Q: What chemical problem does this site pose?

A: The target, a flagellar hook associated protein from Coprothermobacter, mixes nonpolar side chains with charges of both signs. A binder has to cover the greasy parts without stranding polar groups that would otherwise be in water.

Q: The target sequence is: MDLRIGPTSGANQVNNLSKAPAKSSVDFAEALLSGYGIKLSGHASSRLVSREVFLDEERIQKIAQGIEELSKKGIREGVIILKDLAVVVGVPSRTIVTFKTPPFAKGGVFSQIDGAVILE

The starting design, a 90-residue minibinder, is: PRLRAEGETADGRRYRIYDLAYRGGPKYPLRLTLDDGEIFYFVFRRRNDRYRISAYSRRRDSPEAEAVEVPDELAELALRALREFEAENQ

Predicted complex (target, then binder):
């Protein structure tokens, strides 16, 4: 649905809307992340499409918080640790590179990261 | 999230509209909560002098939002909140 920006000339603003076709839940996650200026790599996006990873509003807000905290400490490649999800991010680019899901402890390796933040 | 607007729908349900994101991205997600437990997400994307809008909904008890056909009254309320927000930042 498209809307005209700025002052409207009519009383019925709904008539100025262009409605988008129904979209998948991956579009929802991308849309909320985009509001924080956060991008998904192709790999991260495919994990959401496949439903290997699920992002609700709360997780998305924590990812945004984690990127800000990592940025404040000058971290370039970081990991945000949530309850059941680890999120690998490129911090200057504000890009989710990939996700790690449980079980973390069995052979999981984070290489070439500058730091991590825990927000569980 | 920041509360941007609240009021009552034509059918008497109480609503609250929250801004979910910082400005600066190409998309503007707002959450509209109703007192009956329904939650909508309206995602506006600016394109020249128009907005494109998509809608998603969920119940308060369920974290997964699904794409839905845009409900006109609620979308208009969300658009009004967005325009007031933009006016404050100019």
């Amino acid at each position: 649905m498209d809307l005209r920006i700025g002052p409207t000339s009519g009383a019925n603003q709904v008539n100025n809307l262009s409605k988008a076709p129904a979209k998948s839940s991956v579009d929802f996650a991308e849309a909320l992340l985009s509001g924080y200026g956060i991008k998904l790599s192709g790999h991260a996006s495919s994990r959401l499409v496949s439903r290997e990873v699920f992002l609700d509003e709360e997780r998305i807000q924590k990812i945004a918080q984690g990127i800000e905290e990592l940025s404040k400490k000058g971290i370039r490649e970081g990991v945000i640790i949530l309850k059941d999800l680890a999120v690998v991010v490129g911090v200057p680019s504000r890009t989710i590179v990939t996700f790690k899901t449980p079980p973390f402890a069995k052979g999981g390796v984070f290489s070439q990261i500058d730091g991590a933040v825990i927000l569980e | 999230p920041r509360l941007r607007a609240e009021g009552e729908t034509a059918d008497g349900r109480r609503y609250r509209i929250y801004d979910l994101a910082y400005r600066g991205g190409p998309k503007y997600p707002l959450r509209l909560t109703l007192d009956d437990g329904e939650i909508f997400y309206f995602v506006f994307r600016r394109r020249n002098d128009r907005y494109r809008i998509s809608a998603y909904s969920r119940r308060r008890d369920s974290p997964e939002a699904e794409a839905v056909e845009v409900p006109d009254e609620l979308a208009e309320l969300a658009l009004r909140a967005l325009r007031e927000f933009e006016a404050e930042n100019q």

What kind of evidence is there?

A: All the structures and outcomes are model predictions, untested at the bench. Each trial edits the incumbent, the best binder so far, and is compared with it.

Q: What does the strand edit F44->W do?

A: It underperforms in silico. Neither ring makes steady contact with the target. Binder Y41 picks up target L32 and binder A67 loses target K23, but these changes do not clearly explain the drop.

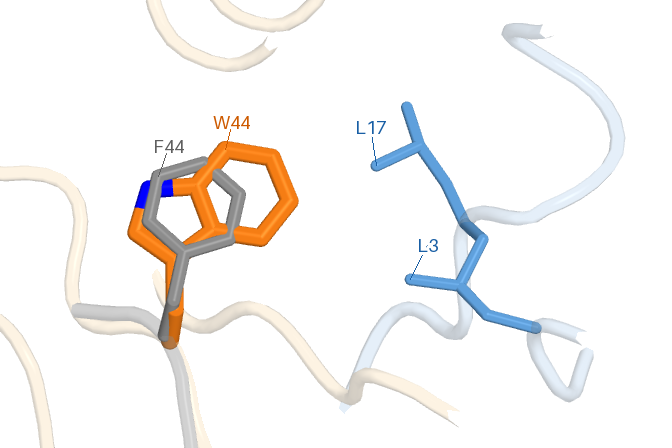
F44->W near target L3 and L17, with the old side chain in gray, the new one in orange and target residues in blue. Each close-up shows one of several predicted models, with close polar atoms joined by dashes; the text goes by what most predictions agree on, which may be fewer bonds.

Q: And L20->N, in a loop?

A: Predicted affinity decreases sharply. The leucine rests against target L32 and E57, and its backbone hydrogen-bonds to target Y36. With asparagine, the model cannot place the binder reliably. A polar amide is probably a poor substitute for that nonpolar contact.

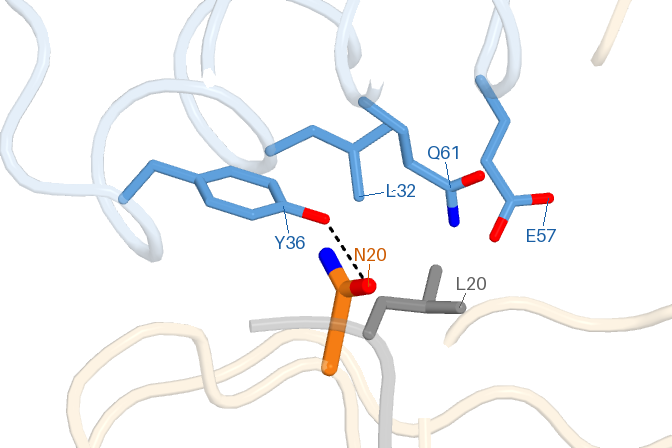
L20->N with target L32, Y36, E57 and Q61.

Q: How does A21->P/Y41->D/R52->E fare?

A: It is computed to be strongly unfavorable, with no trustworthy bound arrangement. In the incumbent, loop residue A21 touches target Y36, strand residue R52 touches target A20, and strand residue Y41 lies against target F28 and hydrogen-bonds to target E57. Aspartate could repel E57, but no single edit can be blamed.

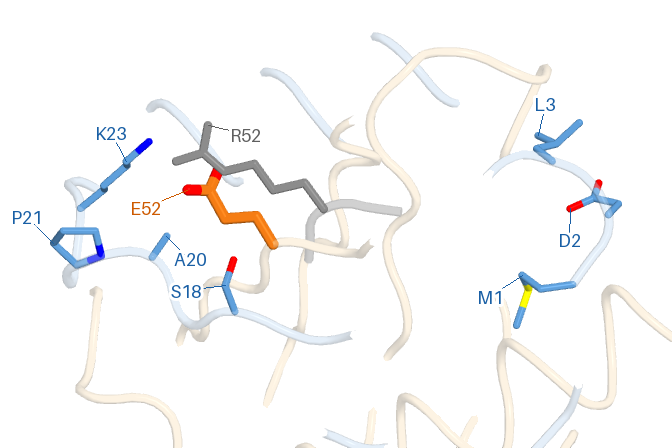
R52->E with target residues including S18, A20 and K23.

Q: What about A65->M?

A: It scores far below the incumbent. Both side chains contact target F28 from this loop, but with methionine the binder shifts and its E64 loses target R51 and F54. The longer side chain may not fit without displacing its neighbor.

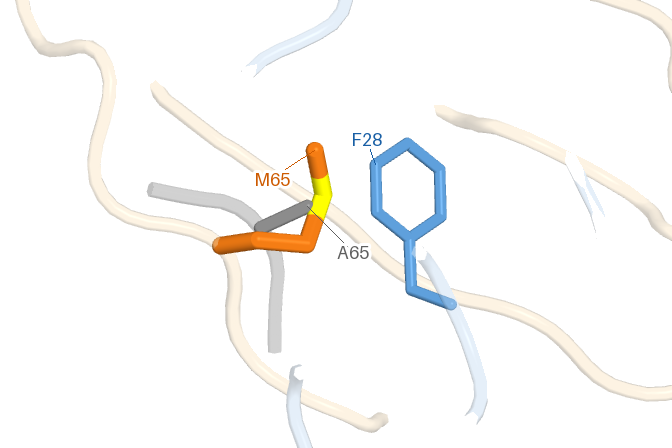
A65->M beside target F28.

Q: What comes of Y41->L/S54->Y/R83->L?

A: This design is much less likely to bind, by the model. The strand's new Y54 reaches target A20 and A31, but L41 gives up target F28 and E57, and the helix's L83 gives up target T8 and Q13. Binder L20 also loses its packing as the pose moves. The individual effects cannot be separated.

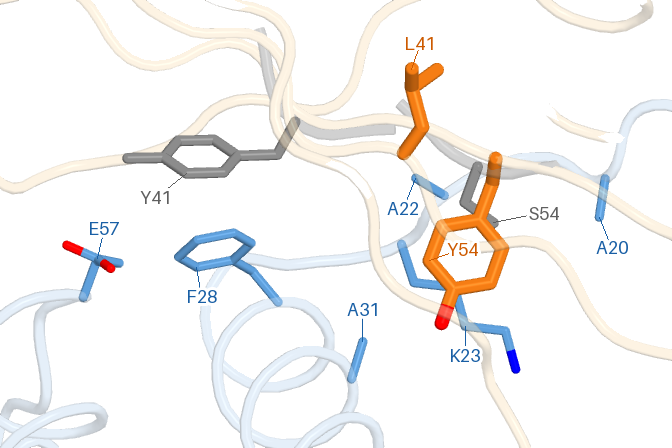
S54->Y and Y41->L with target A20, A22, K23, F28, A31 and E57.

Q: And R52->L on its own?

A: Predicted affinity increases, and this becomes the incumbent. Where arginine touches only target A20, leucine covers both S18 and A20. The binder resettles, bringing its Y22 against target Y36 and R94, with a hydrogen bond to the latter. A compact, uncharged side chain plausibly sits better on this stretch, which includes the positive target K19.

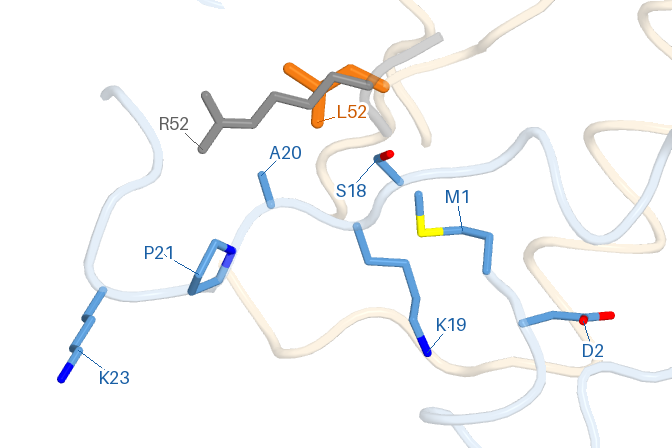
R52->L with target residues including S18, K19 and A20.

Q: What does R83->E do in the helix?

A: It scores below the new incumbent. Arginine now only grazes target N16, whereas glutamate hydrogen-bonds to it. However, the pose shifts, separating binder L52 from target A20 and binder Y22 from target R94. Those losses may outweigh the new bond.

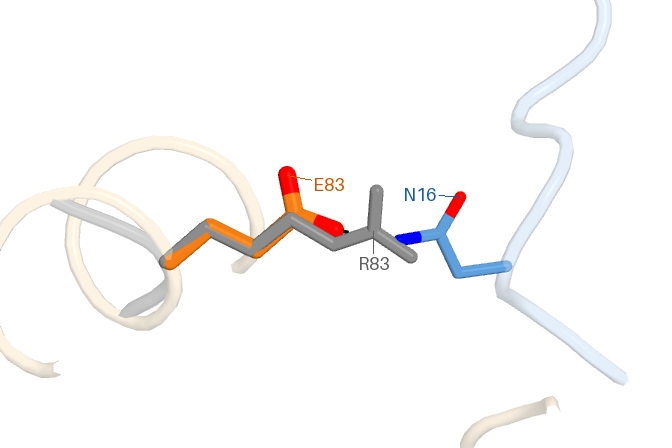
R83->E near target N16, with the old binder laid onto the new pose.

Q: How about the loop edit P63->R?

A: The edit is computed to be unfavorable. Arginine keeps proline's contacts with target F54 and D56 and adds a salt bridge to D56, but it also approaches target R59. Repulsion there, or the loss of proline's rigidity, could cancel the gain.

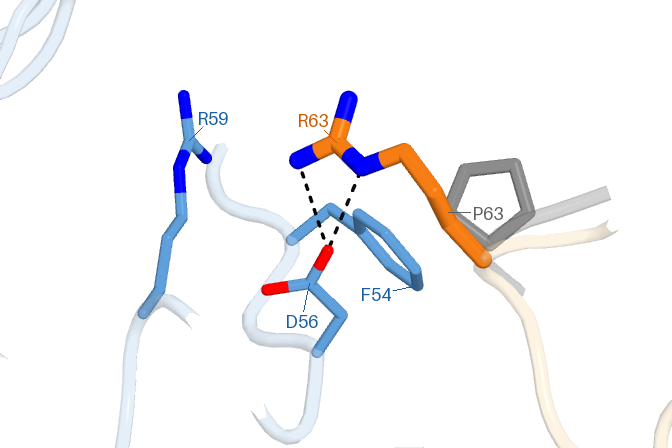
P63->R with target F54, D56 and R59.

Q: And S54->Q?

A: Predicted affinity decreases. Serine only brushes target A20 and S25. Glutamine presses on A20, while binder L52 loses that same residue and binder K27 loses its hydrogen bond to target S34. The larger side chain seems to displace existing contacts.

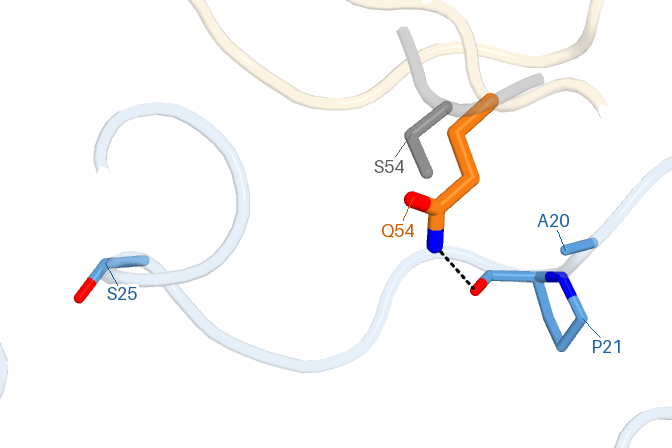
S54->Q with target A20, P21 and S25.

Q: What happens with A65->P?

A: It underperforms badly in silico. Proline keeps target F28 and adds target F54, yet the binder moves and loses hydrogen bonds to target R94 and S34. Together with the methionine result, this suggests that the position suits a small residue, though proline also constrains the backbone.

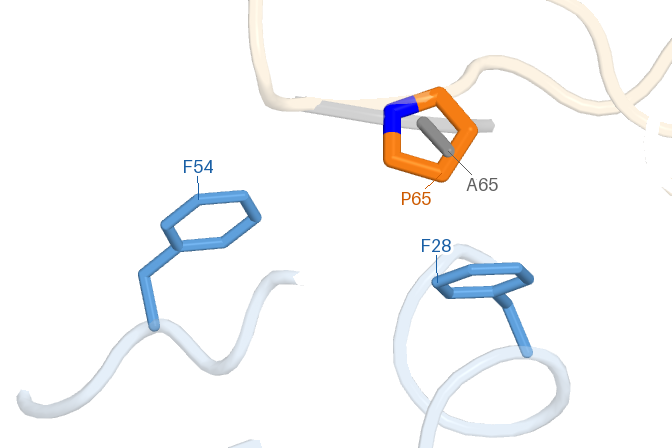
A65->P with target F28 and F54.

Q: What about S54->T/D72->S/R83->M?

A: The combination is less likely to bind, by the model. T54 reaches target V14 in a shifted pose, M83 has no lasting partner, and S72 gives up the helix's salt bridge to target K19. Losing that charge pair is a plausible cost, but it is not isolated here.

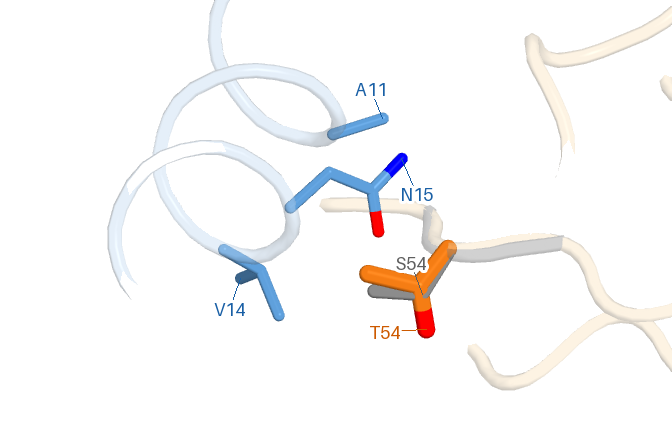
S54->T with target A11, V14 and N15, with the old binder laid onto the new pose.

Q: And P1->S/Y22->A/A67->E, all in loops?

A: Together they score below the incumbent. S1 loses target Q61, and alanine at 22 loses the tyrosine's contacts with target Y36, E68 and R94. E67 trades packing on target A22 for a hydrogen bond to target S24, which apparently does not make up for the rest.

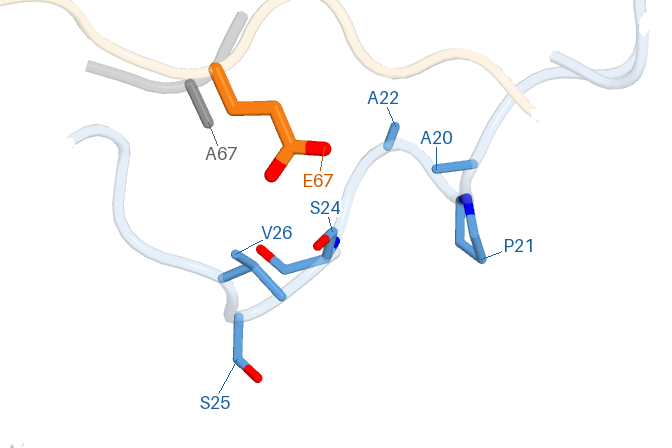
A67->E with target residues including A22 and S24.

Q: How does the strand edit K27->Q fare?

A: Predicted affinity decreases steeply. Glutamine keeps lysine's packing and hydrogen bond with target S34 and adds target A31. Local contacts therefore do not explain the drop, although the pose changes and binder Y22 and L52 lose target R94 and A20, respectively.

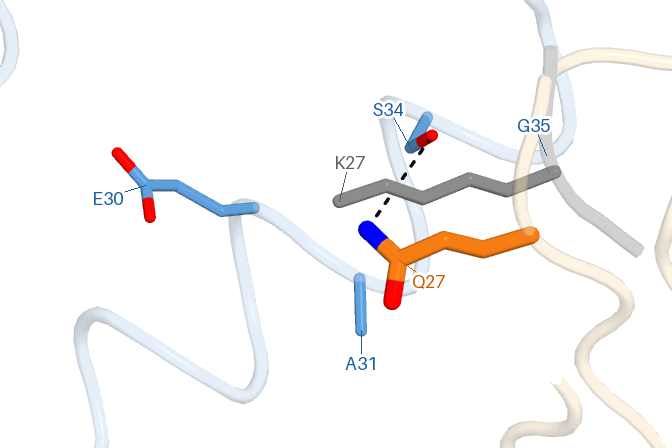
K27->Q with target E30, A31, S34 and G35.

Q: What does I53->V do?

A: It underperforms in silico. Valine preserves the backbone hydrogen bonds to target S18 and A20, as in paired strands, and still touches target L17. Being a carbon smaller, it loses target K19. Binder R23 also comes near the like-charged target R94, so either change may contribute.

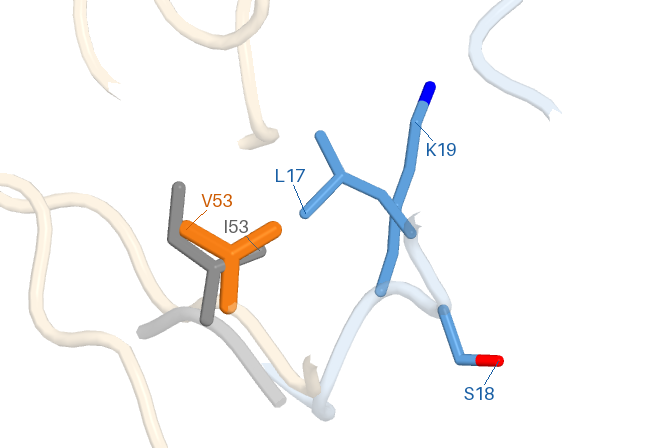
I53->V with target L17, S18 and K19.

Q: And R31->D?

A: The model finds it far less likely to bind and offers no dependable pose. From its strand, arginine forms a salt bridge with target E57. Aspartate would set a negative charge opposite another, the likeliest reason for the result.

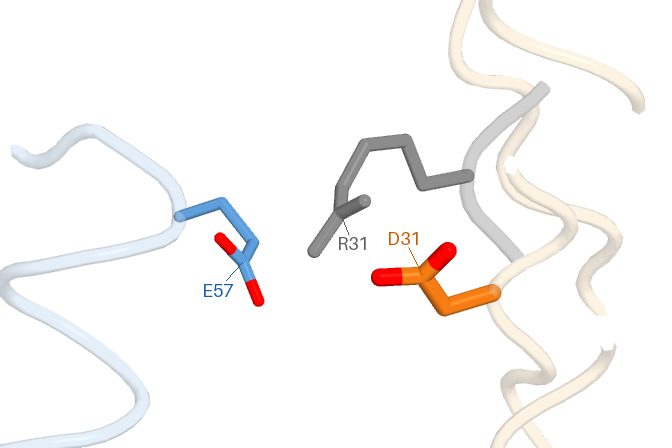
R31->D beside target E57.

Q: What about P29->V?

A: It is computed to be highly unfavorable. This strand proline lies against target L32 and G35, while valine keeps only L32. The binder shifts, losing hydrogen bonds to target Y36, R94 and S34. The ring's shape probably matters, since nonpolar character alone is not enough.

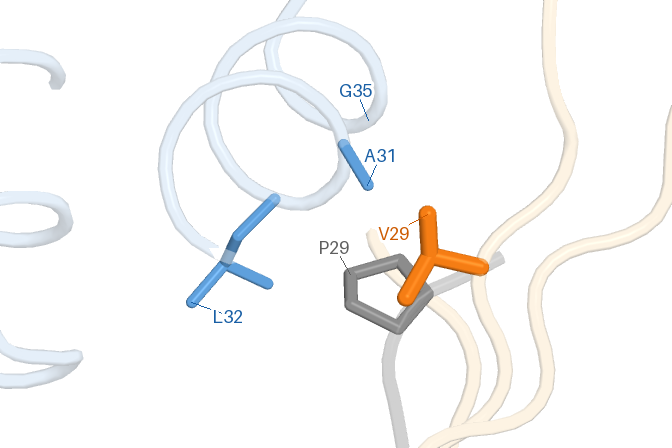
P29->V with target A31, L32 and G35.

Q: What comes of K27->V/I53->V/R83->E?

A: It outperforms the incumbent in silico and replaces it. V27 gives up the hydrogen bond to target S34 but packs against S34 and G35. V53 holds both target L17 and K19 this time, and E83 hydrogen-bonds to target N16. Binder A21 and R23 take over target Y36 from binder Y22.

Since I53->V and R83->E each underperform alone, K27->V or an interplay among the edits may be responsible, but valine at 27 is never tried by itself. Binder Y22 also loses target R94 here, so that contact, missing from many lower-scoring designs, appears dispensable.

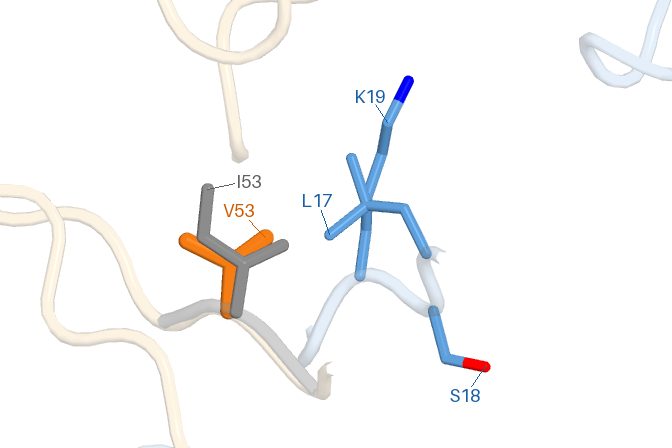
I53->V, one edit of this combination, with target L17, S18 and K19.

Q: Which design is best overall?

A: The one carrying K27->V/R52->L/I53->V/R83->E. It scores far above the start, and its interface is predicted with confidence.

Its sequence is: PRLRAEGETADGRRYRIYDLAYRGGPVYPLRLTLDDGEIFYFVFRRRNDRYLVSAYSRRRDSPEAEAVEVPDELAELALRALEEFEAENQ

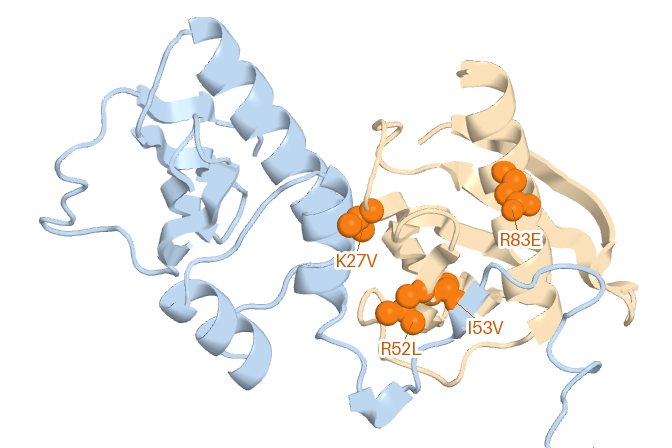
The final complex, with the target in pale blue, the binder in pale orange and side chains that differ from the start as orange spheres.

Q: What does this target want from a binder?

A: The predictions favor a strand that pairs with the target's N16 to A20 stretch through the backbones of binder Y51 and V53, with leucine rather than arginine between them at 52. Beside it, binder D72 pairs with target K19 and binder E83 with target N16, though neither is shown to help on its own.

On the target's helix, they favor closely fitting nonpolar residues: proline at binder 29 against L32 and G35, alanine at 65 against F28 and, in the combination tried, valine at 27 against S34 and G35. Leucine is preferred to asparagine at 20, by target Y36 and E57.

Around target E57, they favor a positive charge at binder 31, accompanied by binder R58 and by Y41, which also covers target F28. Binder P63 and E64 lie against target F54, with E64 bridging to target R51.

They disfavor an acid facing target E57, larger side chains at binder 54 and 65, glutamine at 27 and arginine at 63 near target R59. An added contact is often computed to be a net loss when the rest of the binder moves to accommodate it.